# Fitting an antibody Fv to a bacterial SDR oxidoreductase

How does an antibody grip a surface that mixes greasy side chains with acidic groups and exposed backbone? It has to cover the hydrocarbon without stranding polar groups that would otherwise bond to water. That is the problem at this site on a bacterial SDR family NAD(P)-dependent oxidoreductase, whose sequence here may represent a single domain.

Target: MALFSGITALITSGTSGIGRVTAVTFAREGGNVVISGRRQAEGEKVVAEILAAGREHGIKARFVQGDITNEASVQAAVQAAVNISGTLDFAFNNAGIELAGVSLAE

Starting Fv: VH: EVQLQQSGAELVKPGASVKLSCTASGFTFEIFNIHWVKQRPEQGLEWIGRIATNSGTTKYDPKFQGKATITADTSSNAAYLQLSSLTSEDTAVYFCARSMVFIDYWGQGTLVTVSS VL: DIVLTQSPASLAVSLGQRATISCRASESVTNKYSTFLHWYQQKPGQPPKLLIYRVSNLASGIPTRFSGSGSRTDFTLTINPVEADDVATYYCQQSVSSRSAFGGGTKLEIK

Predicted starting complex, target first:
């Protein structure tokens, strides 16, 4: 059984660096992943990588274009994550690794 | 294989400081938080704090503000707990543990004994 | 900060019977995104082990005789049937806030 089965994560800045590694690792362990970023084409490439890593677990992944400094963009990304499984359980951002409730309150 | 290997037992005097280590292997260190948890003999678990290893950002239980300092070094895949101004109240086993969503793996614990 | 109060502090149950352990939070551990309440088992001389995450999801390798339920502030860990291997102390943990906390623990014994 996968470590993150039934868990949905939002990973802001998820198209490169540690954000991308986090997204791929989460998917490999059975989690659903939404990533956000500014560039659509880069986001779609990373979603393909995420889906491939989590294929054996049937995970779902999406890219949401947006600027994480904009509240409406953050809300749209959060809604996309909630639409996948009904919950958002984990968030990763520039400030660190936080549970969704904590990270989004900031 | 996931491992959190903690440093060996410490016997220290009141008023001193001690620095405990927790070395990770078998997973990507910088995508997990590392937590520190205190357990006095025959007592429950007390959450001390955690560090986000990618940024160095920490959070502490107010009870441990000024007592505990948590650091991490991604080049050595290690987290550290420093305890200052030790008293008999600090005699306990100290666990490190990792999390993304929840704590899913614990180190074996390090016993610290504060004795004159 | 959110305080978790477990009851009872200790519990003696006959083999094959049902054990029920309560965890009550001083504030809701459910926000609009998820519920952040987890259960751990600690046997003597061992580090804690994850049993249940997010109220009711069994961790890998945990027998189905363990179950969790509850919402907002009131949560229950149920062991049914109790077996000899279940002698341990059980802790709830909340992670909804930036500062986490454990409950005080419930020691389970076989009578």
């Amino acid at each position: 059984m996968a470590l993150f089965s039934g868990i949905t994560a939002l990973i802001t800045s998820g198209t490169s660096g540690i954000g991308r590694v986090t997204a791929v690792t989460f998917a490999r362990e059975g989690g659903n992943v939404v990533i956000s970023g500014r560039r659509q084409a880069e986001g779609e490439k990373v979603v393909a990588e995420i889906l491939a890593a989590g294929r054996e677990h049937g995970i779902k992944a999406r890219f949401v274009q947006g600027d994480i400094t904009n509240e409406a963009s953050v809300q749209a990304a959060v809604q996309a994550a909630v639409n996948i499984s009904g919950t958002l359980d984990f968030a990763f951002n520039n400030a660190g690794i936080e549970l969704a409730g904590v990270s989004l309150a900031e | 294989e996931v491992q959190l290997q903690q440093s060996g037992a410490e016997l220290v005097k009141p008023g001193a400081s001690v620095k405990l280590s927790c070395t990770a292997s078998g997973f990507t260190f910088e995508i997990f938080n590392i937590h520190w948890v205190k357990q006095r003999p025959e007592q429950g678990l007390e959450w001390i704090g955690r560090i986000a290893t990618n940024s160095g950002t920490t959070k502490y239980d107010p009870k441990f503000q000024g007592k505990a300092t948590i650091t991490a070094d991604t080049s050595s895949n290690a987290a550290y707990l420093q305890l200052s101004s030790l008293t008999s109240e600090d005699t306990a086993v100290y666990f490190c543990a990792r999390s993304m969503v929840f704590i899913d793996y614990w180190g074996q614990g390090t016993l610290v004994t504060v004795s004159s | 900060d959110i305080v978790l109060t477990q009851s009872p502090a200790s519990l003696a149950v006959s083999l094959g019977q049902r054990a029920t352990i309560s965890c009550r939070a001083s504030e809701s551990v459910t926000n609009k995104y998820s519920t952040f309440l987890h259960w751990y088992q600690q046997k003597p001389g061992q580090p804690p082990k994850l049993l249940i995450y997010r109220v009711s999801n069994l961790a890998s390798g945990i027998p189905t005789r363990f179950s969790g339920s509850g919402s907002r502030t009131d949560f229950t860990l149920t062991i049914n049937p109790v077996e000899a291997d279940d002698v341990a102390t059980y802790y709830c943990q909340q992670s909804v806030s930036s500062r986490s906390a454990f409950g005080g623990g419930t020691k389970l014994e076989i009578k």

All structures and binding effects are a model's predictions, not measurements. Numbering runs sequentially along each chain. Each step is compared with the reference, meaning the best design so far.

## Step 1: heavy-chain p.Thr28Ile + light-chain p.Ser95Ala

Predicted affinity rises, and the pair becomes part of the reference. Heavy-chain Thr28 in CDR-H1 grazes target Val21, while Ile also reaches Thr25 on that helix. Light-chain position 95 in CDR-L3 gives up a faint contact with target Leu99, and light-chain Ser98 leaves target Val102. Extra hydrocarbon against the helix may help, but neither swap is tested alone.

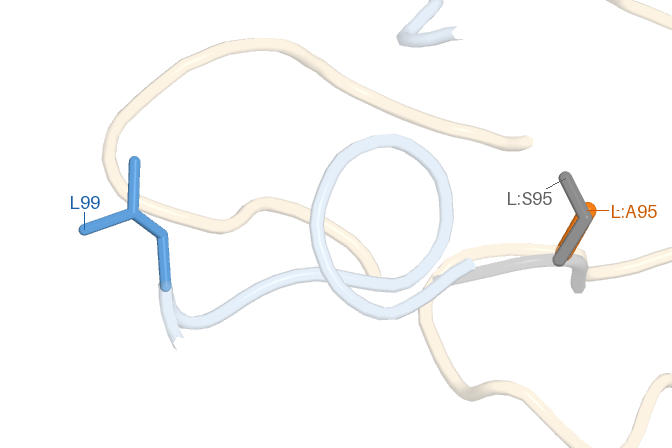
Light-chain p.Ser95Ala near target Leu99, with the old side chain gray, the new one orange and target residues blue. These views use one predicted model apiece and draw its polar contacts as dashes; only those that persist from model to model count as bonds in the text.

## Step 2: heavy-chain p.Ala52Tyr

This swap is predicted to be advantageous and is carried forward. Ala52 in CDR-H2 has no lasting contact, whereas Tyr rests against target Phe92 and Gly96. The ring probably covers nonpolar surface that a methyl group cannot reach.

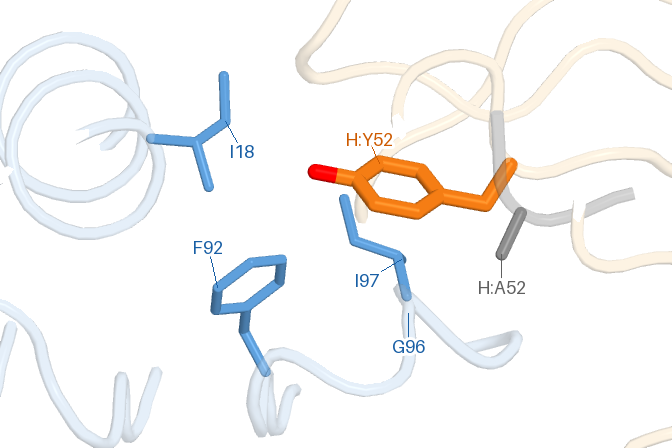
Heavy-chain p.Ala52Tyr with target Ile18, Phe92, Gly96 and Ile97.

## Step 3: light-chain p.Phe36Asp

Predicted affinity falls sharply, so Phe stays. In CDR-L1 it lies against target Asp89 and Gly101, while Asp meets Leu99 in a shifted pose. Light-chain Ser34 loses its hydrogen bond to target Asp89, and light-chain Tyr33 loses its backbone bond to target Leu88. Removing the ring probably unsettles the loop, and a carboxylate near target Asp89 could add repulsion.

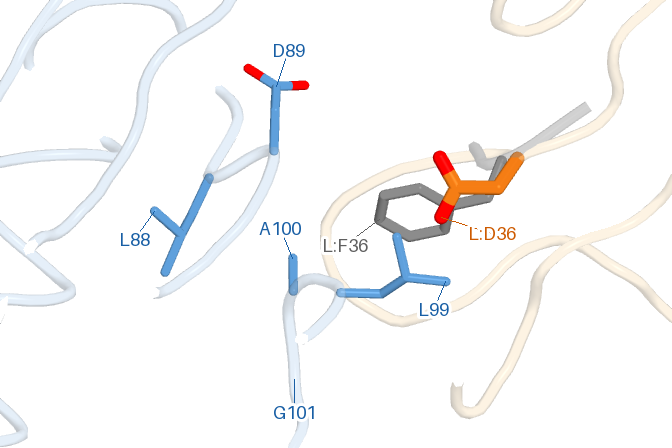
Light-chain p.Phe36Asp with target Leu88, Asp89 and Leu99 to Gly101.

## Step 4: light-chain p.Arg54Glu + p.Ala95Asn + p.Val96Leu

The result is a far poorer predicted binder and is dropped. The model cannot place it reliably, so only the old contacts offer clues. Arg54 in CDR-L2 forms a salt bridge with target Asp89, hydrogen-bonds to the Gly6 backbone and leans on Ile7. Light-chain Ala95 and Val96 merely brush target Gly101. Charge reversal beside that aspartate is the likeliest cause, though it is not isolated.

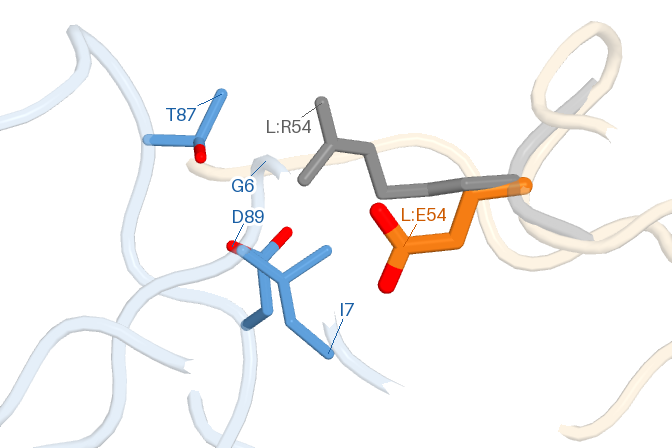
Light-chain p.Arg54Glu with target Gly6, Ile7, Thr87 and Asp89.

## Step 5: heavy-chain p.Arg50Asn + p.Val101Ile + light-chain p.Phe36Ser

Together these are predicted to be damaging, and the reference stands. In CDR-H3, Ile101 keeps valine's target partners: Phe4, Ile7, Phe26 and Phe90. Heavy-chain position 50 loses a marginal contact with target Glu98, and light-chain Ser36 makes none of the ring's contacts. The pose moves, breaking hydrogen bonds from light-chain Ser34 to target Asp89 and from light-chain Tyr53 to the target Ser5 backbone. The echo of step 3 suggests that the missing ring contributes.

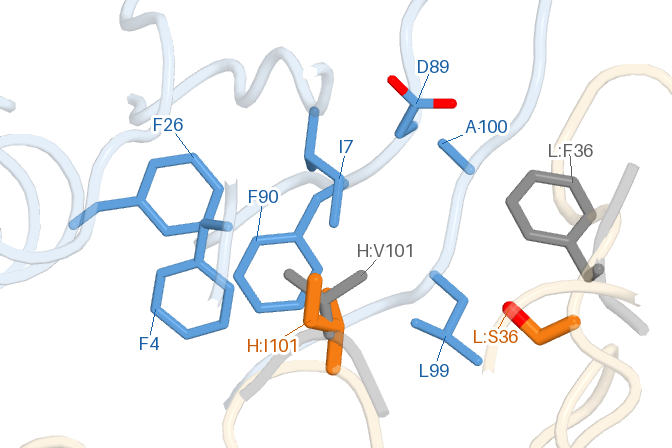
Heavy-chain p.Val101Ile and light-chain p.Phe36Ser with target Phe4, Ile7, Phe26, Asp89 and Phe90.

## Step 6: heavy-chain p.Ile31Leu + p.His35Trp + light-chain p.Tyr33Ile

A steep fall in predicted affinity rules this set out. Heavy-chain Leu31 retains target Ile18, Thr22 and Thr25 and adds Val21, while heavy-chain position 35 has no steady contact either way. Light-chain Ile33 loses tyrosine's contacts with target Val78 and Leu88, including the backbone bond. The pose shifts, and heavy-chain Tyr52 slides from target Phe92 to Asn94 and Ala95. Losing Tyr33 may be responsible, but bulky Trp35 could also disturb the Fv itself.

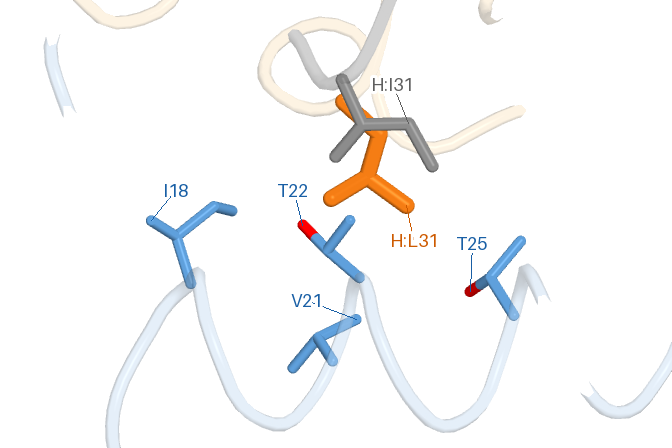
Heavy-chain p.Ile31Leu with target Ile18, Val21, Thr22 and Thr25.

## Step 7: light-chain p.Asn57Gln + p.Ser60Arg + p.Ser97Asn

This is a better predicted binder and becomes the reference. In CDR-L2, position 57 stays clear of the target, while position 60 trades a hydrogen bond to the target Met1 backbone for light contacts with Met1, Leu3 and Glu29. Asn97 in CDR-L3 newly skims target Ala100, Gly101 and Val102. Arginine may benefit from the nearby glutamate's charge, but such faint contacts do not clearly explain the gain.

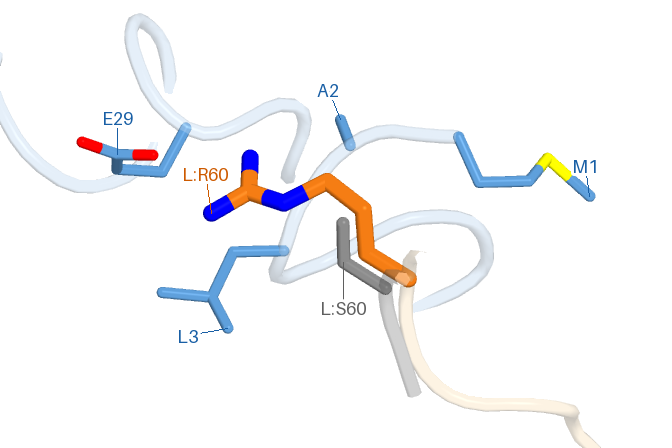
Light-chain p.Ser60Arg with target Met1, Ala2, Leu3 and Glu29.

## Step 8: heavy-chain p.Val101Leu + p.Asp104Trp + light-chain p.Ser98Gly

The combination is predicted to be severely damaging, yields no dependable pose and is discarded. In the reference, heavy-chain Val101 sits in the target's phenylalanine-rich patch, heavy-chain Asp104 rests on target Leu3, and light-chain Ser98 grazes target Val102. The larger side chains may crowd CDR-H3, and glycine may loosen CDR-L3, but the effects cannot be separated.

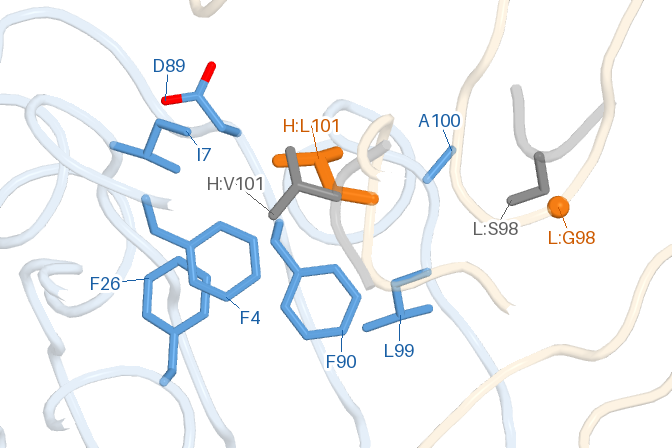
Heavy-chain p.Val101Leu and light-chain p.Ser98Gly with target Phe4, Ile7, Phe26, Phe90 and Leu99.

## Step 9: heavy-chain p.Arg50Lys + p.Val101Ile

Predicted affinity falls a long way, and neither swap is kept. Position 50 exchanges contact with target Leu99 for a salt bridge to Glu98, and Ile101 again keeps valine's partners. New hydrogen bonds to target backbone appear elsewhere, although light-chain Arg54 loses its bond to target Thr87. These contacts hardly explain so large a drop. As in step 5, both positions change together, so either could be sensitive.

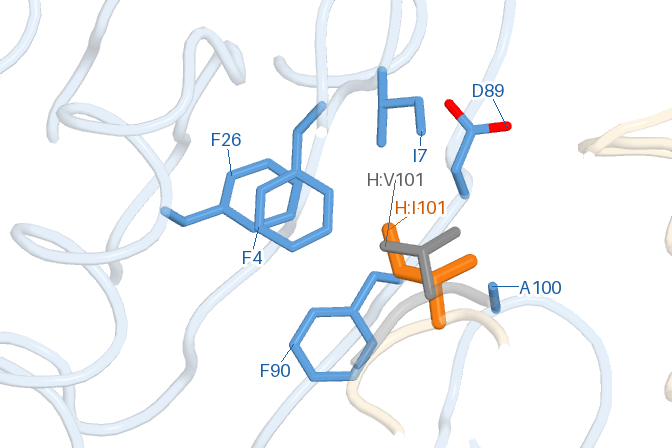
Heavy-chain p.Val101Ile with target Phe4, Ile7, Phe26 and Phe90.

## Step 10: light-chain p.Tyr33Phe + p.Arg60Ser

The pair gives a poorer predicted binder, leaving the reference unchanged. Phe33 preserves the contacts with target Val78 and Leu88, backbone bond included, but no longer reaches Val82. Restored Ser60 contacts target Met1 without Leu3 or Glu29. Either the missing hydroxyl or the missing arginine could account for the loss.

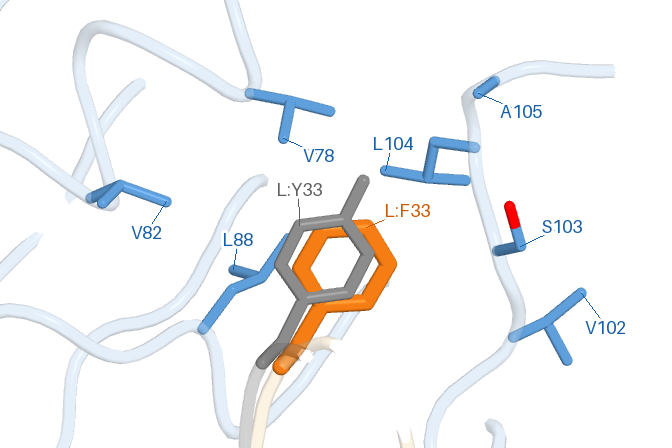
Light-chain p.Tyr33Phe with target Val78, Val82, Leu88 and Val102 to Ala105.

## Step 11: heavy-chain p.Ile31Phe

On its own, this swap is predicted to be highly damaging, so Ile remains. Ile31 in CDR-H1 nestles against target Ile18, Thr22 and Thr25, whereas the Phe variant has no trustworthy placement. A broad, rigid ring probably fits this helix face badly, despite being hydrophobic.

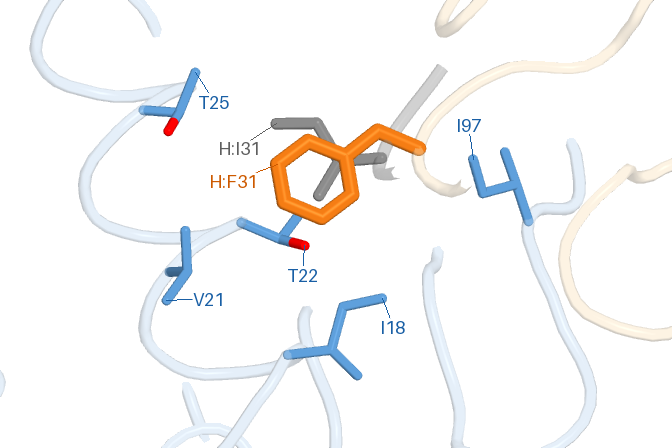
Heavy-chain p.Ile31Phe with target Ile18, Val21, Thr22, Thr25 and Ile97.

## Step 12: heavy-chain p.Arg98Ile + light-chain p.Tyr33Ser + p.Ser98Pro

Predicted affinity plunges, no convincing pose emerges, and the set is dropped. Heavy-chain Arg98 and light-chain Ser98 had only glancing contacts, with target Leu3 and Val102 respectively. Serine at light-chain position 33 is presumably too small to cover target Val78, Val82 and Leu88, though the other swaps could also distort their loops.

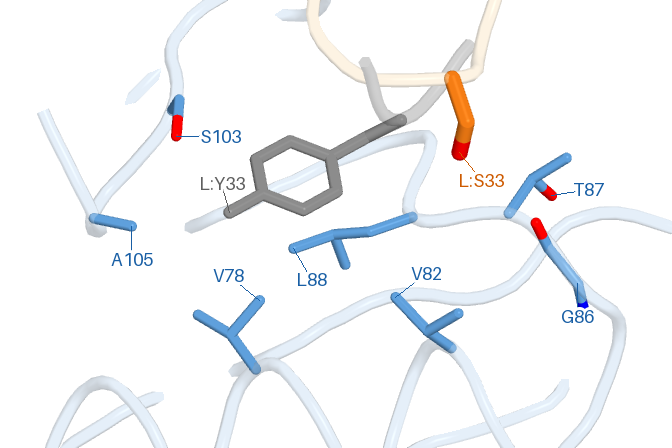
Light-chain p.Tyr33Ser, with the variant laid onto the earlier design's pose, near target Val78, Val82 and Leu88.

## Step 13: light-chain p.Tyr33Arg

Arginine makes a poorer predicted binder and is not retained. It abandons tyrosine's hydrophobic partners and backbone bond, and only brushes target Ser85 and Thr87. As the pose shifts, heavy-chain Met100 leaves target Phe90, heavy-chain Tyr52 leaves target Ile97, and light-chain Tyr53 loses its bond to target Ser5. A flexible, charged side chain seems ill suited to the nonpolar patch.

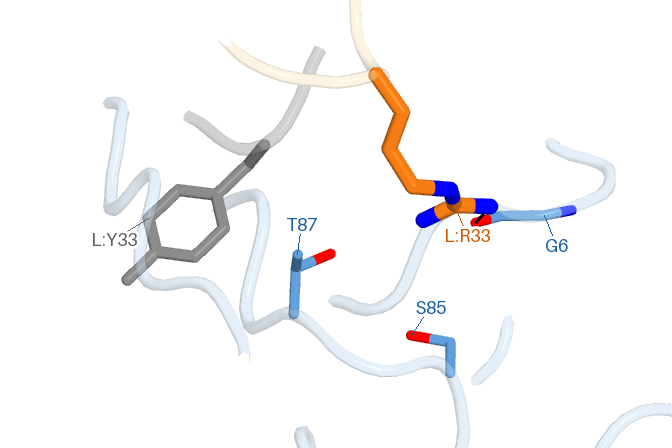
Light-chain p.Tyr33Arg, with the old binder laid onto the new pose, near target Gly6, Ser85 and Thr87.

## Step 14: light-chain p.Tyr33His

Predicted affinity falls, and Tyr stays. Like Phe, His keeps target Val78, Leu88 and the backbone bond but misses Val82. Light-chain Arg60 settles closer to target Leu3. Across the variants, a ring appears to preserve the backbone pairing, while tyrosine's length may supply the extra coverage.

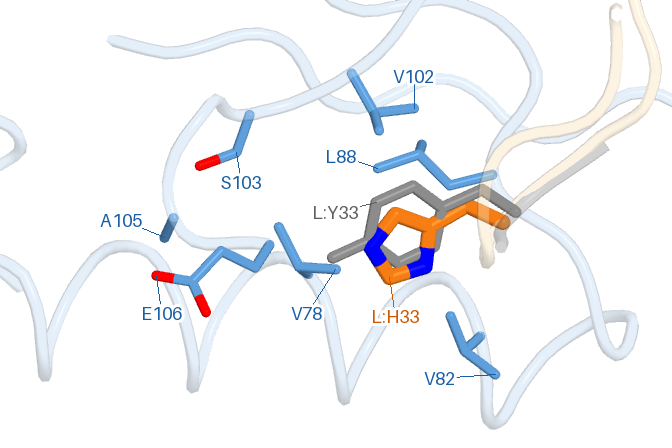
Light-chain p.Tyr33His with target Val78, Val82, Leu88 and Val102.

## Step 15: heavy-chain p.Ile28Leu

The swap is predicted to be tolerated, with about the same affinity, so the reference keeps Ile. Firm contact with target Val21 becomes a lighter touch on Val21 and Thr25. Heavy-chain Ile31 loses target Thr22, while light-chain Tyr33 gains target Val102. This spot seems to accept either aliphatic shape.

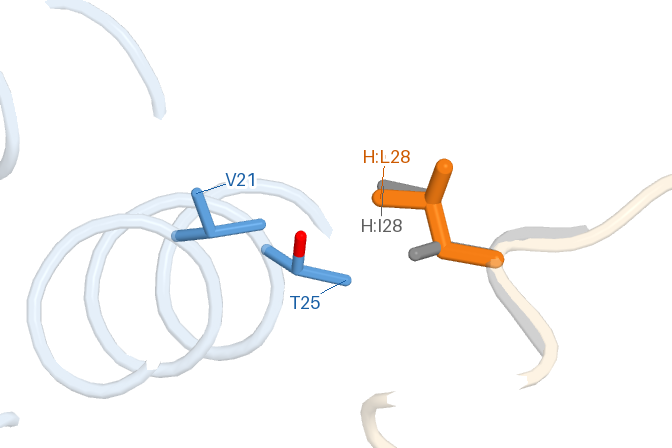
Heavy-chain p.Ile28Leu with target Val21 and Thr25.

## What this target wants from a binder

The best design comes from step 7 and carries heavy-chain p.Thr28Ile + p.Ala52Tyr and light-chain p.Asn57Gln + p.Ser60Arg + p.Ser95Ala + p.Ser97Asn. It is a far better predicted binder than the start, with moderate confidence in the modelled interface.

Final Fv: VH: EVQLQQSGAELVKPGASVKLSCTASGFIFEIFNIHWVKQRPEQGLEWIGRIYTNSGTTKYDPKFQGKATITADTSSNAAYLQLSSLTSEDTAVYFCARSMVFIDYWGQGTLVTVSS VL: DIVLTQSPASLAVSLGQRATISCRASESVTNKYSTFLHWYQQKPGQPPKLLIYRVSQLARGIPTRFSGSGSRTDFTLTINPVEADDVATYYCQQAVNSRSAFGGGTKLEIK

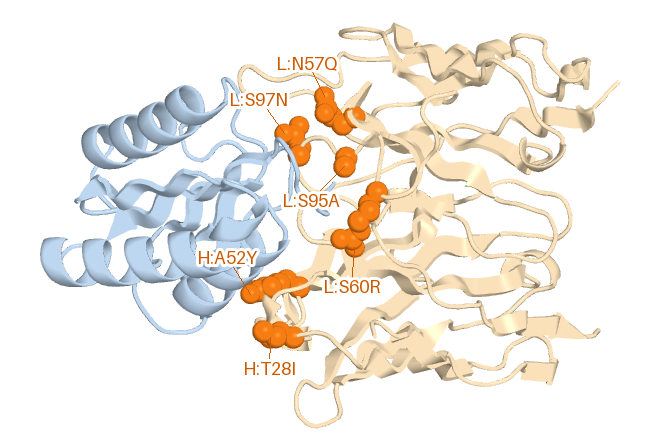
The whole final complex, with the target pale blue, the binder pale orange and side chains that differ from the start as orange spheres.

On the heavy chain, the predictions favor aliphatic side chains at 28 and 31 along the target's Ile18 to Thr25 helix face, and Tyr52 over target Phe92 and Ile97. Met100, Val101 and Phe102 cover the target's hydrophobic patch of Leu3, Phe4, Ile7, Phe26 and Phe90. Val101 and Arg50 look worth keeping, although their replacements are only tested in combinations.

On the light chain, they favor Tyr33 against target Val78, Val82 and Leu88, and a ring at 36. Ser34 and positively charged Arg54 pair with target Asp89, while Tyr53 and Arg54 bond to exposed target backbone.

The predictions argue against acids near target Asp89, a bulky ring at heavy-chain 31, and smaller or charged replacements for light-chain Tyr33 and Phe36. They favor extending contact from underused positions while preserving the existing anchors.